Side-chain replacements in a nanobody against a phosphopantetheine-binding protein

The target is a phosphopantetheine-binding protein from Actinomycetes: MTESIAIDFDTVYTLVRNVLVDLGVDGDEFHADAKFDDLDVDSLDIADLMTAIKKEYGIEIPRNELAGVTVRGFVDRVLGSAA

The starting binder, a nanobody numbered sequentially along its chain: QVQLQESGGGLVQAGSSLRLACAATGSISSFKHTGWYRQAPGKQRGMVAIISKYGVLVYADSVKGRFTISRDNAKNTVYLQMNSLKPEDTATYYCHAHRRERIDGILVTLNYWGQGTQVTVSS

A model of the two together, with the target as the first chain:
Amino acid sequence: MTESIAIDFDTVYTLVRNVLVDLGVDGDEFHADAKFDDLDVDSLDIADLMTAIKKEYGIEIPRNELAGVTVRGFVDRVLGSAA
Amino acid sequence: QVQLQESGGGLVQAGSSLRLACAATGSISSFKHTGWYRQAPGKQRGMVAIISKYGVLVYADSVKGRFTISRDNAKNTVYLQMNSLKPEDTATYYCHAHRRERIDGILVTLNYWGQGTQVTVSS
Repeated sequence: MTESIAIDFDTVYTLVRNVLVDLGVDGDEFHADAKFDDLDVDSLDIADLMTAIKKEYGIEIPRNELAGVTVRGFVDRVLGSAA
Repeated sequence: QVQLQESGGGLVQAGSSLRLACAATGSISSFKHTGWYRQAPGKQRGMVAIISKYGVLVYADSVKGRFTISRDNAKNTVYLQMNSLKPEDTATYYCHAHRRERIDGILVTLNYWGQGTQVTVSS
């Protein structure tokens, strides 16, 4: 009945990194304090990331809340929404 | 080395349906997005439908509710189901695939196009 998947910062961070690198983001530029604005992602990339998160965790994140957001900030929001 | 080949075009009456297929020689799931564009004589080539790597769908306003894009990764094929066809849909339909690669440290966009398939819708 209840899924018992442990969701922590490192797990979500790794998923986000893997998805964005898969979409063409330079892995060397990916770090927790990087802003999405600076990672050369477009709106379709963001939609794909949200789709991957929904598939993995069942969580929907509003897209318009990524302006100025760091990777750390985004991961924290995913963790907060899973709680 | 990626090649795209369209099929399924033809001459049909208004209100009919057609299903286009685009077969790829490389793994279609490796592309950032794939989709369909169309070009009528004297017009610029325009987007019809796109399916992203993780399955996000984008449609031109003129085809929403009538056309459906889908993908079969096992068959390396993208489809366009076209219902309620209108004479205004008459065009050459092109399959398109898009990805980014880093070449010599520079991130570049690579675009692949098929040869096109003709769809003609008579009144």

All structures and binding outcomes here are computed predictions, not measurements.

Round 1 takes the starting design as the reference and makes the replacements Lys32Arg in CDR1 and Ser52His in CDR2. Lys32 forms salt bridges with the target's Asp42 and Asp45, while Ser52 rests against its Leu44 and hydrogen-bonds to its Asp48. The pair probably leaves the binder holding far less tightly in the model, and is dropped. No reliable binding arrangement emerges. Arginine keeps the positive charge, so crowding by histidine is a plausible cause, though the effects cannot be separated.

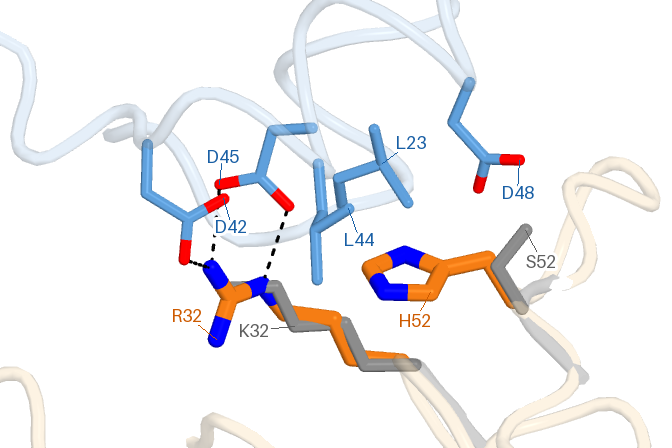
Lys32Arg and Ser52His near the target's Asp42, Leu44, Asp45 and Asp48, with old side chains gray, new ones orange and target residues blue. Here and below, any dashes link polar atoms that lie close in one sampled model; a bond that most other predictions lack is treated as absent in the text.

Round 2 combines Val56Pro in CDR2 with Arg100Lys in CDR3. Val56 lies against the target's Leu44, Ala47 and Asp48, and Arg100 pairs with its Asp42. According to the structural model, binding decreases sharply, so the reference stays. The variant's position is uncertain, but proline restricts the backbone and may distort CDR2.

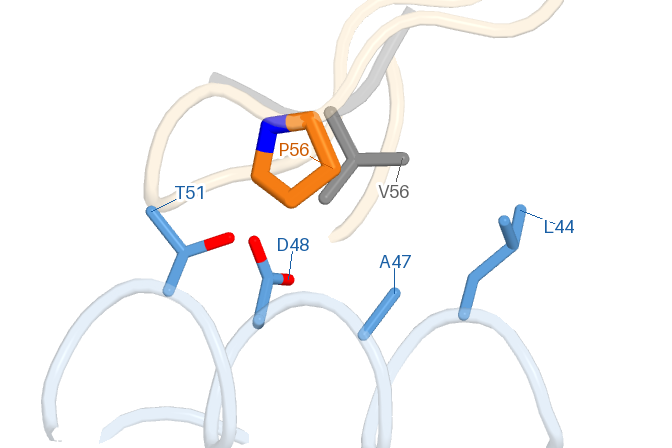
Val56Pro beside the target's Leu44, Ala47, Asp48 and Thr51.

Round 3 tries Tyr54Gln and Arg100Tyr. Tyr54, in CDR2, nestles among the target's Val19, Leu23, Asp48, Thr51 and Ala52, hydrogen-bonding to Asp22 and, through backbone, to Asp48. Arg100 bridges to the target's Asp42. This binder is predicted to stick far worse than the reference and is discarded. It has no dependable placement; losing either the aromatic ring or the charge could be responsible.

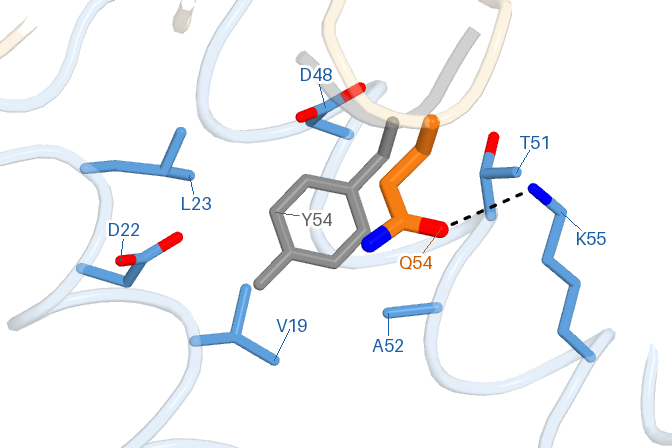
Tyr54Gln among the target's Val19, Asp22, Leu23, Asp48 and Ala52.

Round 4 pairs Lys53Leu with Val56Pro. Lys53, in CDR2, lies along the target's Asp22 and Leu23, engaging Asp22 by a salt bridge and a hydrogen bond to its backbone. Val56 covers the target's Leu44, Ala47 and Asp48. Against the reference, the pair is predicted to make a much poorer binder and is set aside. No clear complex forms. Leucine cannot make a salt bridge, but proline is again a suspect.

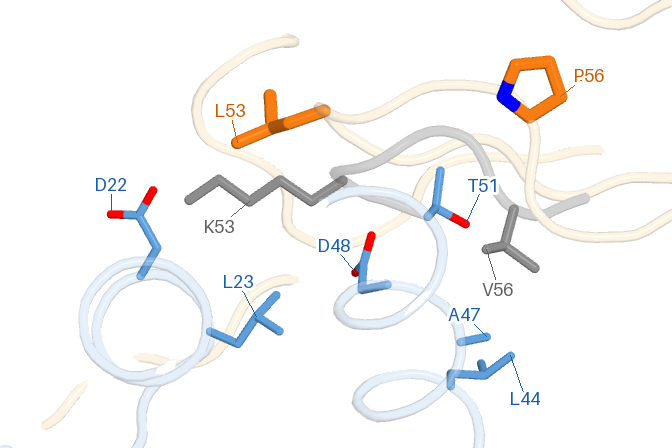
Lys53Leu and Val56Pro with the target's Asp22, Leu23, Leu44 and Asp48.

Round 5 makes Tyr54Asp and Leu107Val. Tyr54 occupies the patch around the target's Val19 and Leu23, whereas Leu107, in CDR3, only grazes its Gly24 and Asp40. The replacements seem to diminish predicted affinity greatly and are not kept. The contacts are unresolved, but aspartate would bring negative charge to a partly hydrophobic site flanked by the target's Asp22 and Asp48.

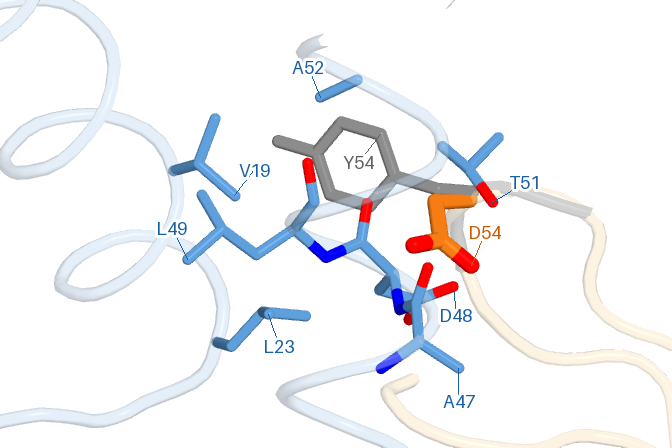
Tyr54Asp, overlaid on the reference pose, near the target's Val19, Leu23 and Asp48.

Round 6 tests Gly55Phe and Arg100Tyr. Gly55, in CDR2, brushes the target's Asp48, and Arg100 pairs with its Asp42. The modelled binder probably holds far less tightly, and the reference stands. Its placement is unreliable. Phenylalanine may not suit a turn built around glycine, and tyrosine gives up a charge facing acidic residues.

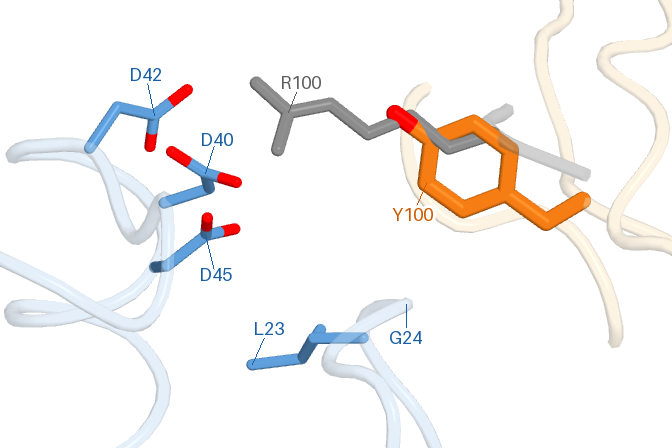
Arg100Tyr near the target's Asp40, Asp42 and Asp45.

Round 7 introduces Ser52Tyr and Arg102Asn. Ser52 contacts the target's Leu44 and Asp48, and Arg102, in CDR3, leans on its Asp26. According to the model, binding falls steeply, and neither replacement is retained. No trustworthy pose is found. Tyrosine may overfill serine's space, while asparagine removes positive charge from an acidic neighborhood.

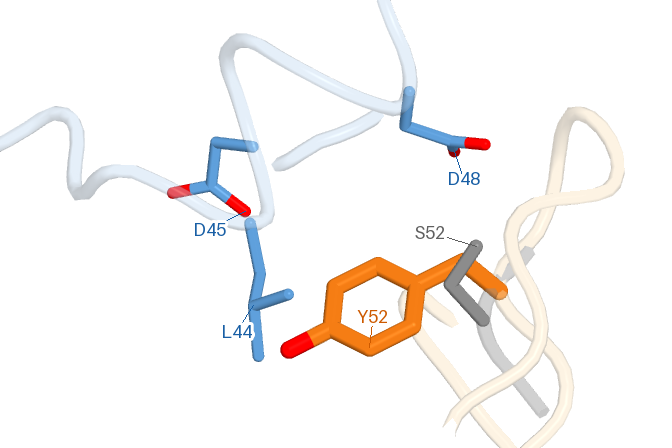
Ser52Tyr beside the target's Leu44, Asp45 and Asp48.

Round 8 joins Ser52Ile to Tyr54Asp. Both original residues hydrogen-bond to the target's Asp48, with Ser52 also against its Leu44 and Tyr54 against its Val19 and Leu23. The variant is expected to stick far worse than the reference and is dropped. It finds no definite position. Isoleucine lacks serine's hydroxyl, and aspartate again risks charge repulsion.

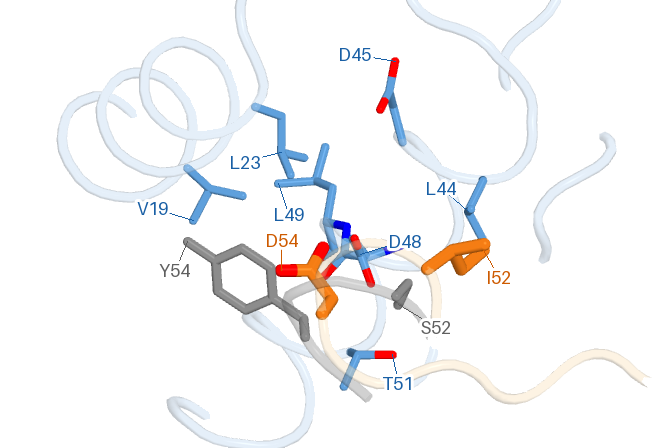
Ser52Ile and Tyr54Asp, overlaid on the reference pose, near the target's Leu23, Leu44 and Asp48.

Round 9 makes Lys32Asn and Lys53Tyr. Lys32 bridges to the target's Asp42 and Asp45, and Lys53 to its Asp22. The result is predicted to be a poorer binder than the reference, which stays. The new contacts are uncertain, but neutral side chains presumably complement this acidic surface less well.

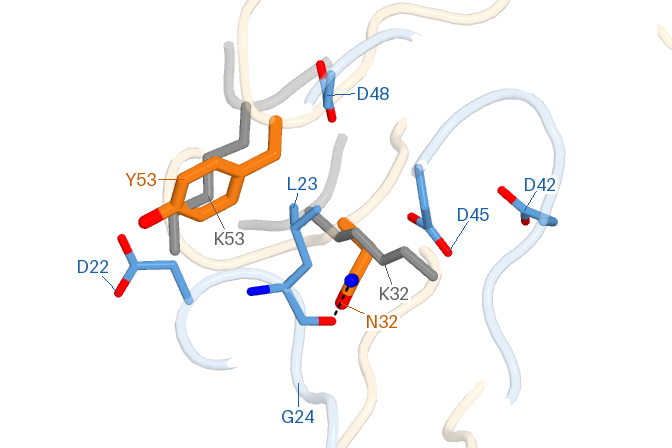
Lys32Asn and Lys53Tyr near the target's Asp22, Asp42 and Asp45.

Round 10 tries Tyr54Ile and Arg102Lys. Tyr54 touches the target's Val19 and Leu23 and hydrogen-bonds to its Asp22; Arg102 rests on its Asp26. The pair seems to cut computed affinity severely and is discarded. The model cannot place this binder with assurance. Isoleucine is hydrophobic but lacks tyrosine's reach and hydroxyl, which may matter more than exchanging one positive residue for another.

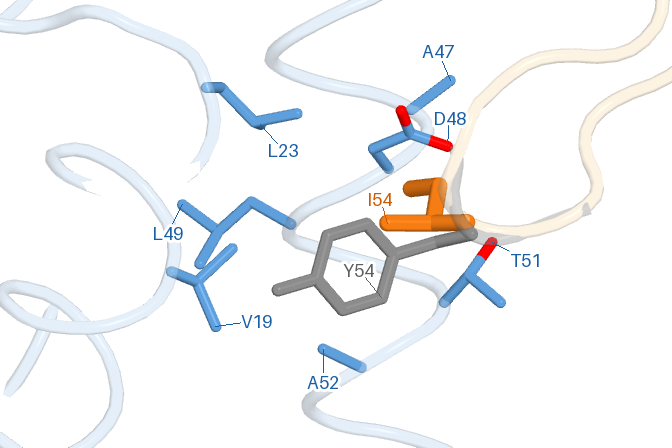
Tyr54Ile, overlaid on the reference pose, among the target's Val19, Leu23, Asp48 and Ala52.

Round 11 combines Arg100Lys and Thr109Asn, both in CDR3. Arg100 forms a salt bridge with the target's Asp42, and Thr109 makes no lasting contact. The pair probably leaves the binder holding more tightly in the model, and this design becomes the reference. Lys100 lies against the target's Gly24 and engages its Asp40 through a salt bridge and a hydrogen bond to the backbone, while Asn109 still has no regular partner. Lysine's new contacts could explain the gain, though Asn109 may act indirectly. Since lysine is tolerated here, proline looks the likelier problem in round 2.

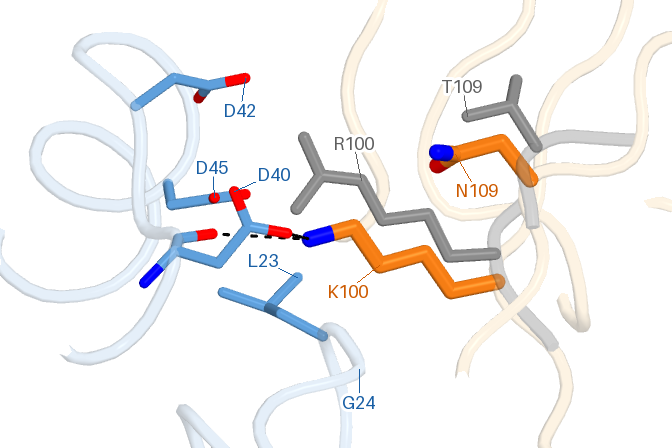
Arg100Lys and Thr109Asn, shown with the target's Gly24, Asp40 and Asp42.

Round 12 makes Tyr54Asn and Arg102Tyr. Tyr54 still sits against the target's Val19, Leu23, Asp48 and Ala52, and Arg102 now forms a salt bridge with its Asp26. According to the model, binding decreases greatly, so the reference is unchanged. No firm pose results. Asparagine is probably too short to stand in for the ring, and tyrosine cannot preserve the salt bridge.

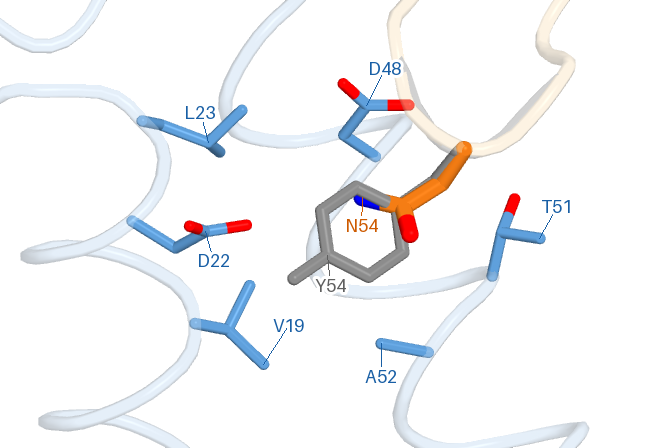
Tyr54Asn among the target's Val19, Asp22, Leu23 and Asp48.

Round 13 tests Lys32Phe and Ser52Phe. Lys32 pairs with the target's Asp42 and Asp45, and Ser52 meets its Leu44 and Asp48. This binder is predicted to stick far worse than the reference and is set aside. Its arrangement is unresolved, but bulky nonpolar rings would leave those aspartates without their polar partners.

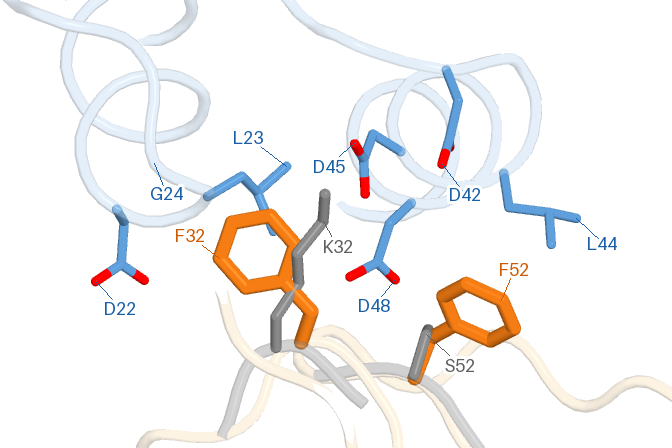
Lys32Phe and Ser52Phe near the target's Asp42, Leu44, Asp45 and Asp48.

Round 14 pairs Ser52Asp with Leu107Tyr. Ser52 hydrogen-bonds to the target's Asp48 beside Leu44, and Leu107 skims its Gly24 and Asp40. Against the reference, the variant is predicted to be a much poorer binder and is not kept. It has no convincing placement. Aspartate is fairly small, but Asp48 would likely repel it; the tyrosine's share is unknown.

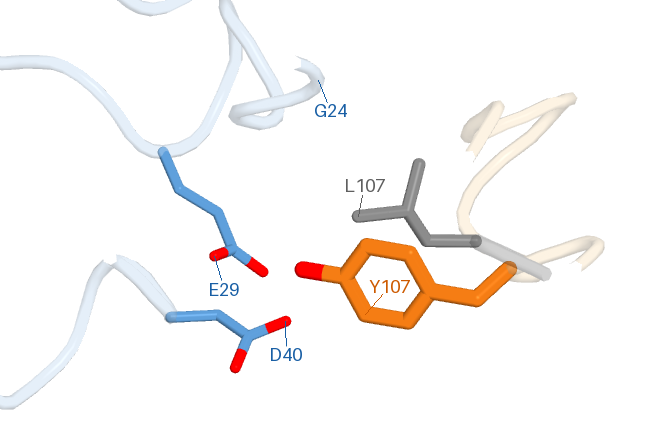
Leu107Tyr, overlaid on the reference pose, near the target's Gly24, Glu29 and Asp40.

Round 15 introduces His33Tyr in CDR1 and Val58Ile in CDR2. His33 rests against the target's Leu44, which Val58 touches only lightly. The pair seems to enhance predicted affinity, and both replacements enter the reference. Tyr33 and Ile58 keep those same contacts, and the binder's Lys32 now reaches Leu44 too. In CDR3, Lys100 trades the target's Asp40 for a salt bridge with Asp45, while Arg102 loses its salt bridge to the target's Asp26 and hydrogen-bonds to the backbone of Gly24. Larger side chains may enclose Leu44 better, but neither can be credited alone.

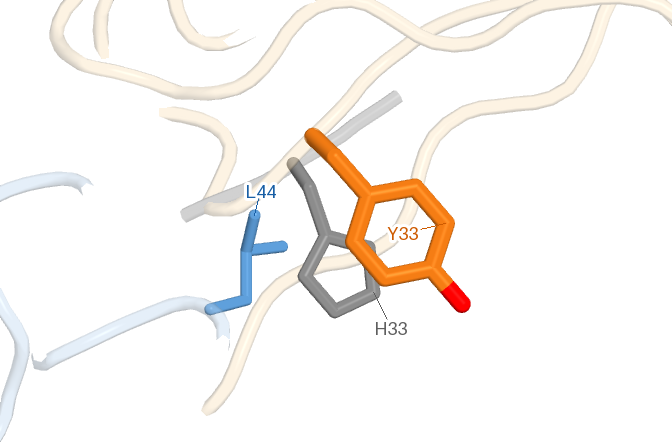
His33Tyr beside the target's Leu44.

Round 16 makes Lys53His and Tyr54Ile. Both original residues touch the target's Leu23 and hydrogen-bond to its Asp22, and Lys53 adds a salt bridge there. The modelled binder probably holds far less tightly, so the reference stays. No reliable complex emerges. Histidine is mostly uncharged at neutral pH and isoleucine has no polar group, so Asp22 may go unpartnered.

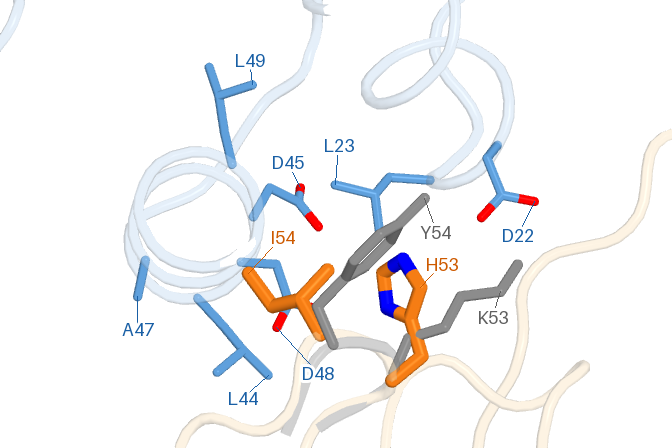
Lys53His and Tyr54Ile, overlaid on the reference pose, near the target's Asp22, Leu23 and Asp48.

Round 17 tries Lys32Tyr and Lys100Asn. Both lysines bridge to the target's Asp45, and Lys32 also contacts its Asp42 and Leu44. According to the model, binding drops sharply, and the pair is discarded. The pose is uncertain, but removing positive charge from this aspartate cluster is a likely cause.

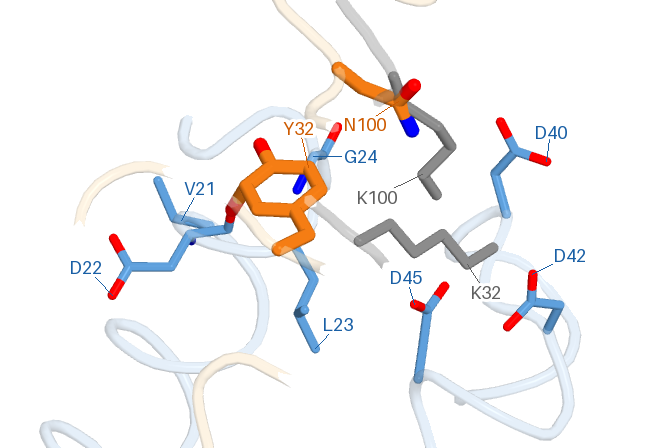
Lys32Tyr and Lys100Asn near the target's Asp40, Asp42 and Asp45.

Round 18 combines Glu101Val and Leu110Phe in CDR3, where neither original residue consistently touches the target. This binder is predicted to stick better than the reference and takes its place. The new side chains make no steady contact either, though Lys100 gains a hydrogen bond to the backbone of the target's Leu23. Contacts at the replaced positions do not explain the result; removing a negative charge or reshaping the loop might.

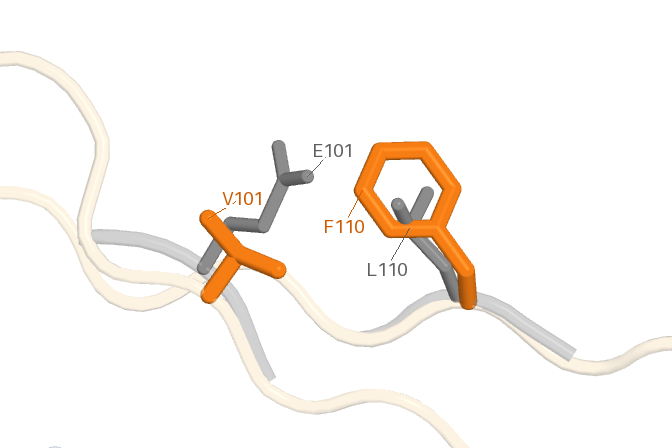
Glu101Val and Leu110Phe, with no target residue close enough to be drawn.

Round 19 makes Tyr54Trp and Val56Ile. Tyr54 fits against the target's Val19, Leu23, Asp48 and Ala52 and hydrogen-bonds to its Asp22, while Val56 covers its Leu44, Ala47 and Asp48. The variant is predicted to be a far poorer binder than the reference and is dropped. It cannot be placed reliably. Both side chains grow, possibly crowding the site, and tryptophan lacks tyrosine's hydroxyl.

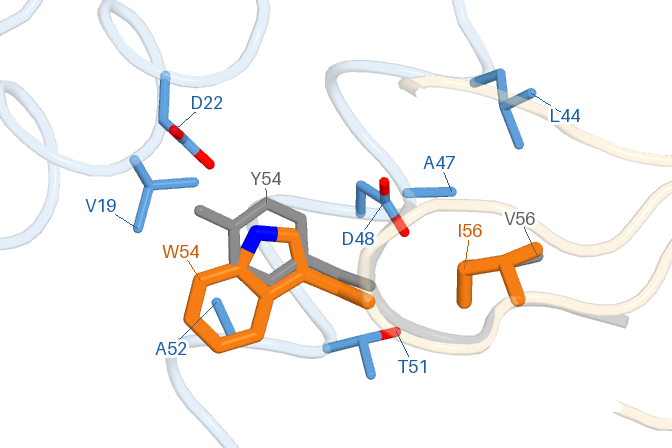
Tyr54Trp and Val56Ile near the target's Val19, Asp22, Leu44 and Asp48.

The best design overall comes from round 18 and carries His33Tyr, Val58Ile, Arg100Lys, Glu101Val, Thr109Asn and Leu110Phe. It is predicted to bind far better than the starting design, with a confidently modelled interface.

Its sequence is: QVQLQESGGGLVQAGSSLRLACAATGSISSFKYTGWYRQAPGKQRGMVAIISKYGVLIYADSVKGRFTISRDNAKNTVYLQMNSLKPEDTATYYCHAHRKVRIDGILVNFNYWGQGTQVTVSS

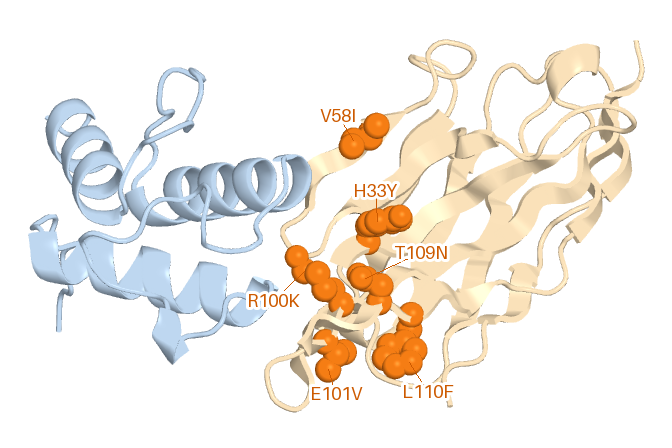
The final complex, with the target pale blue, the binder pale orange and side chains that differ from the start as orange spheres.

For this target, the predictions favor close hydrophobic contact surrounded by positive charge. CDR2 supplies the center. Binder position 54 favors tyrosine, with its ring against the target's Val19, Leu23, Asp48 and Ala52 and a hydrogen bond to Asp22. Position 52 favors a small, neutral hydrogen-bond donor for the target's Asp48, with Gly55 and a compact Val56 nearby. The binder's Tyr33 and Val56 cover the target's Leu44.

Around this center, the predictions favor long, positive side chains. The binder's Lys32 pairs with the target's Asp42 and Asp45, Lys53 with Asp22, Lys100 with Asp45, and Arg102 with Asp40 while resting on Asp26. They argue against neutralizing these positions, replacing Tyr54, placing bulk or negative charge at 52, or putting proline at 56. Because every replacement is tested with a partner, these preferences remain inferences, but all the predicted gains leave binder residues 52 to 56 intact and adjust their surroundings.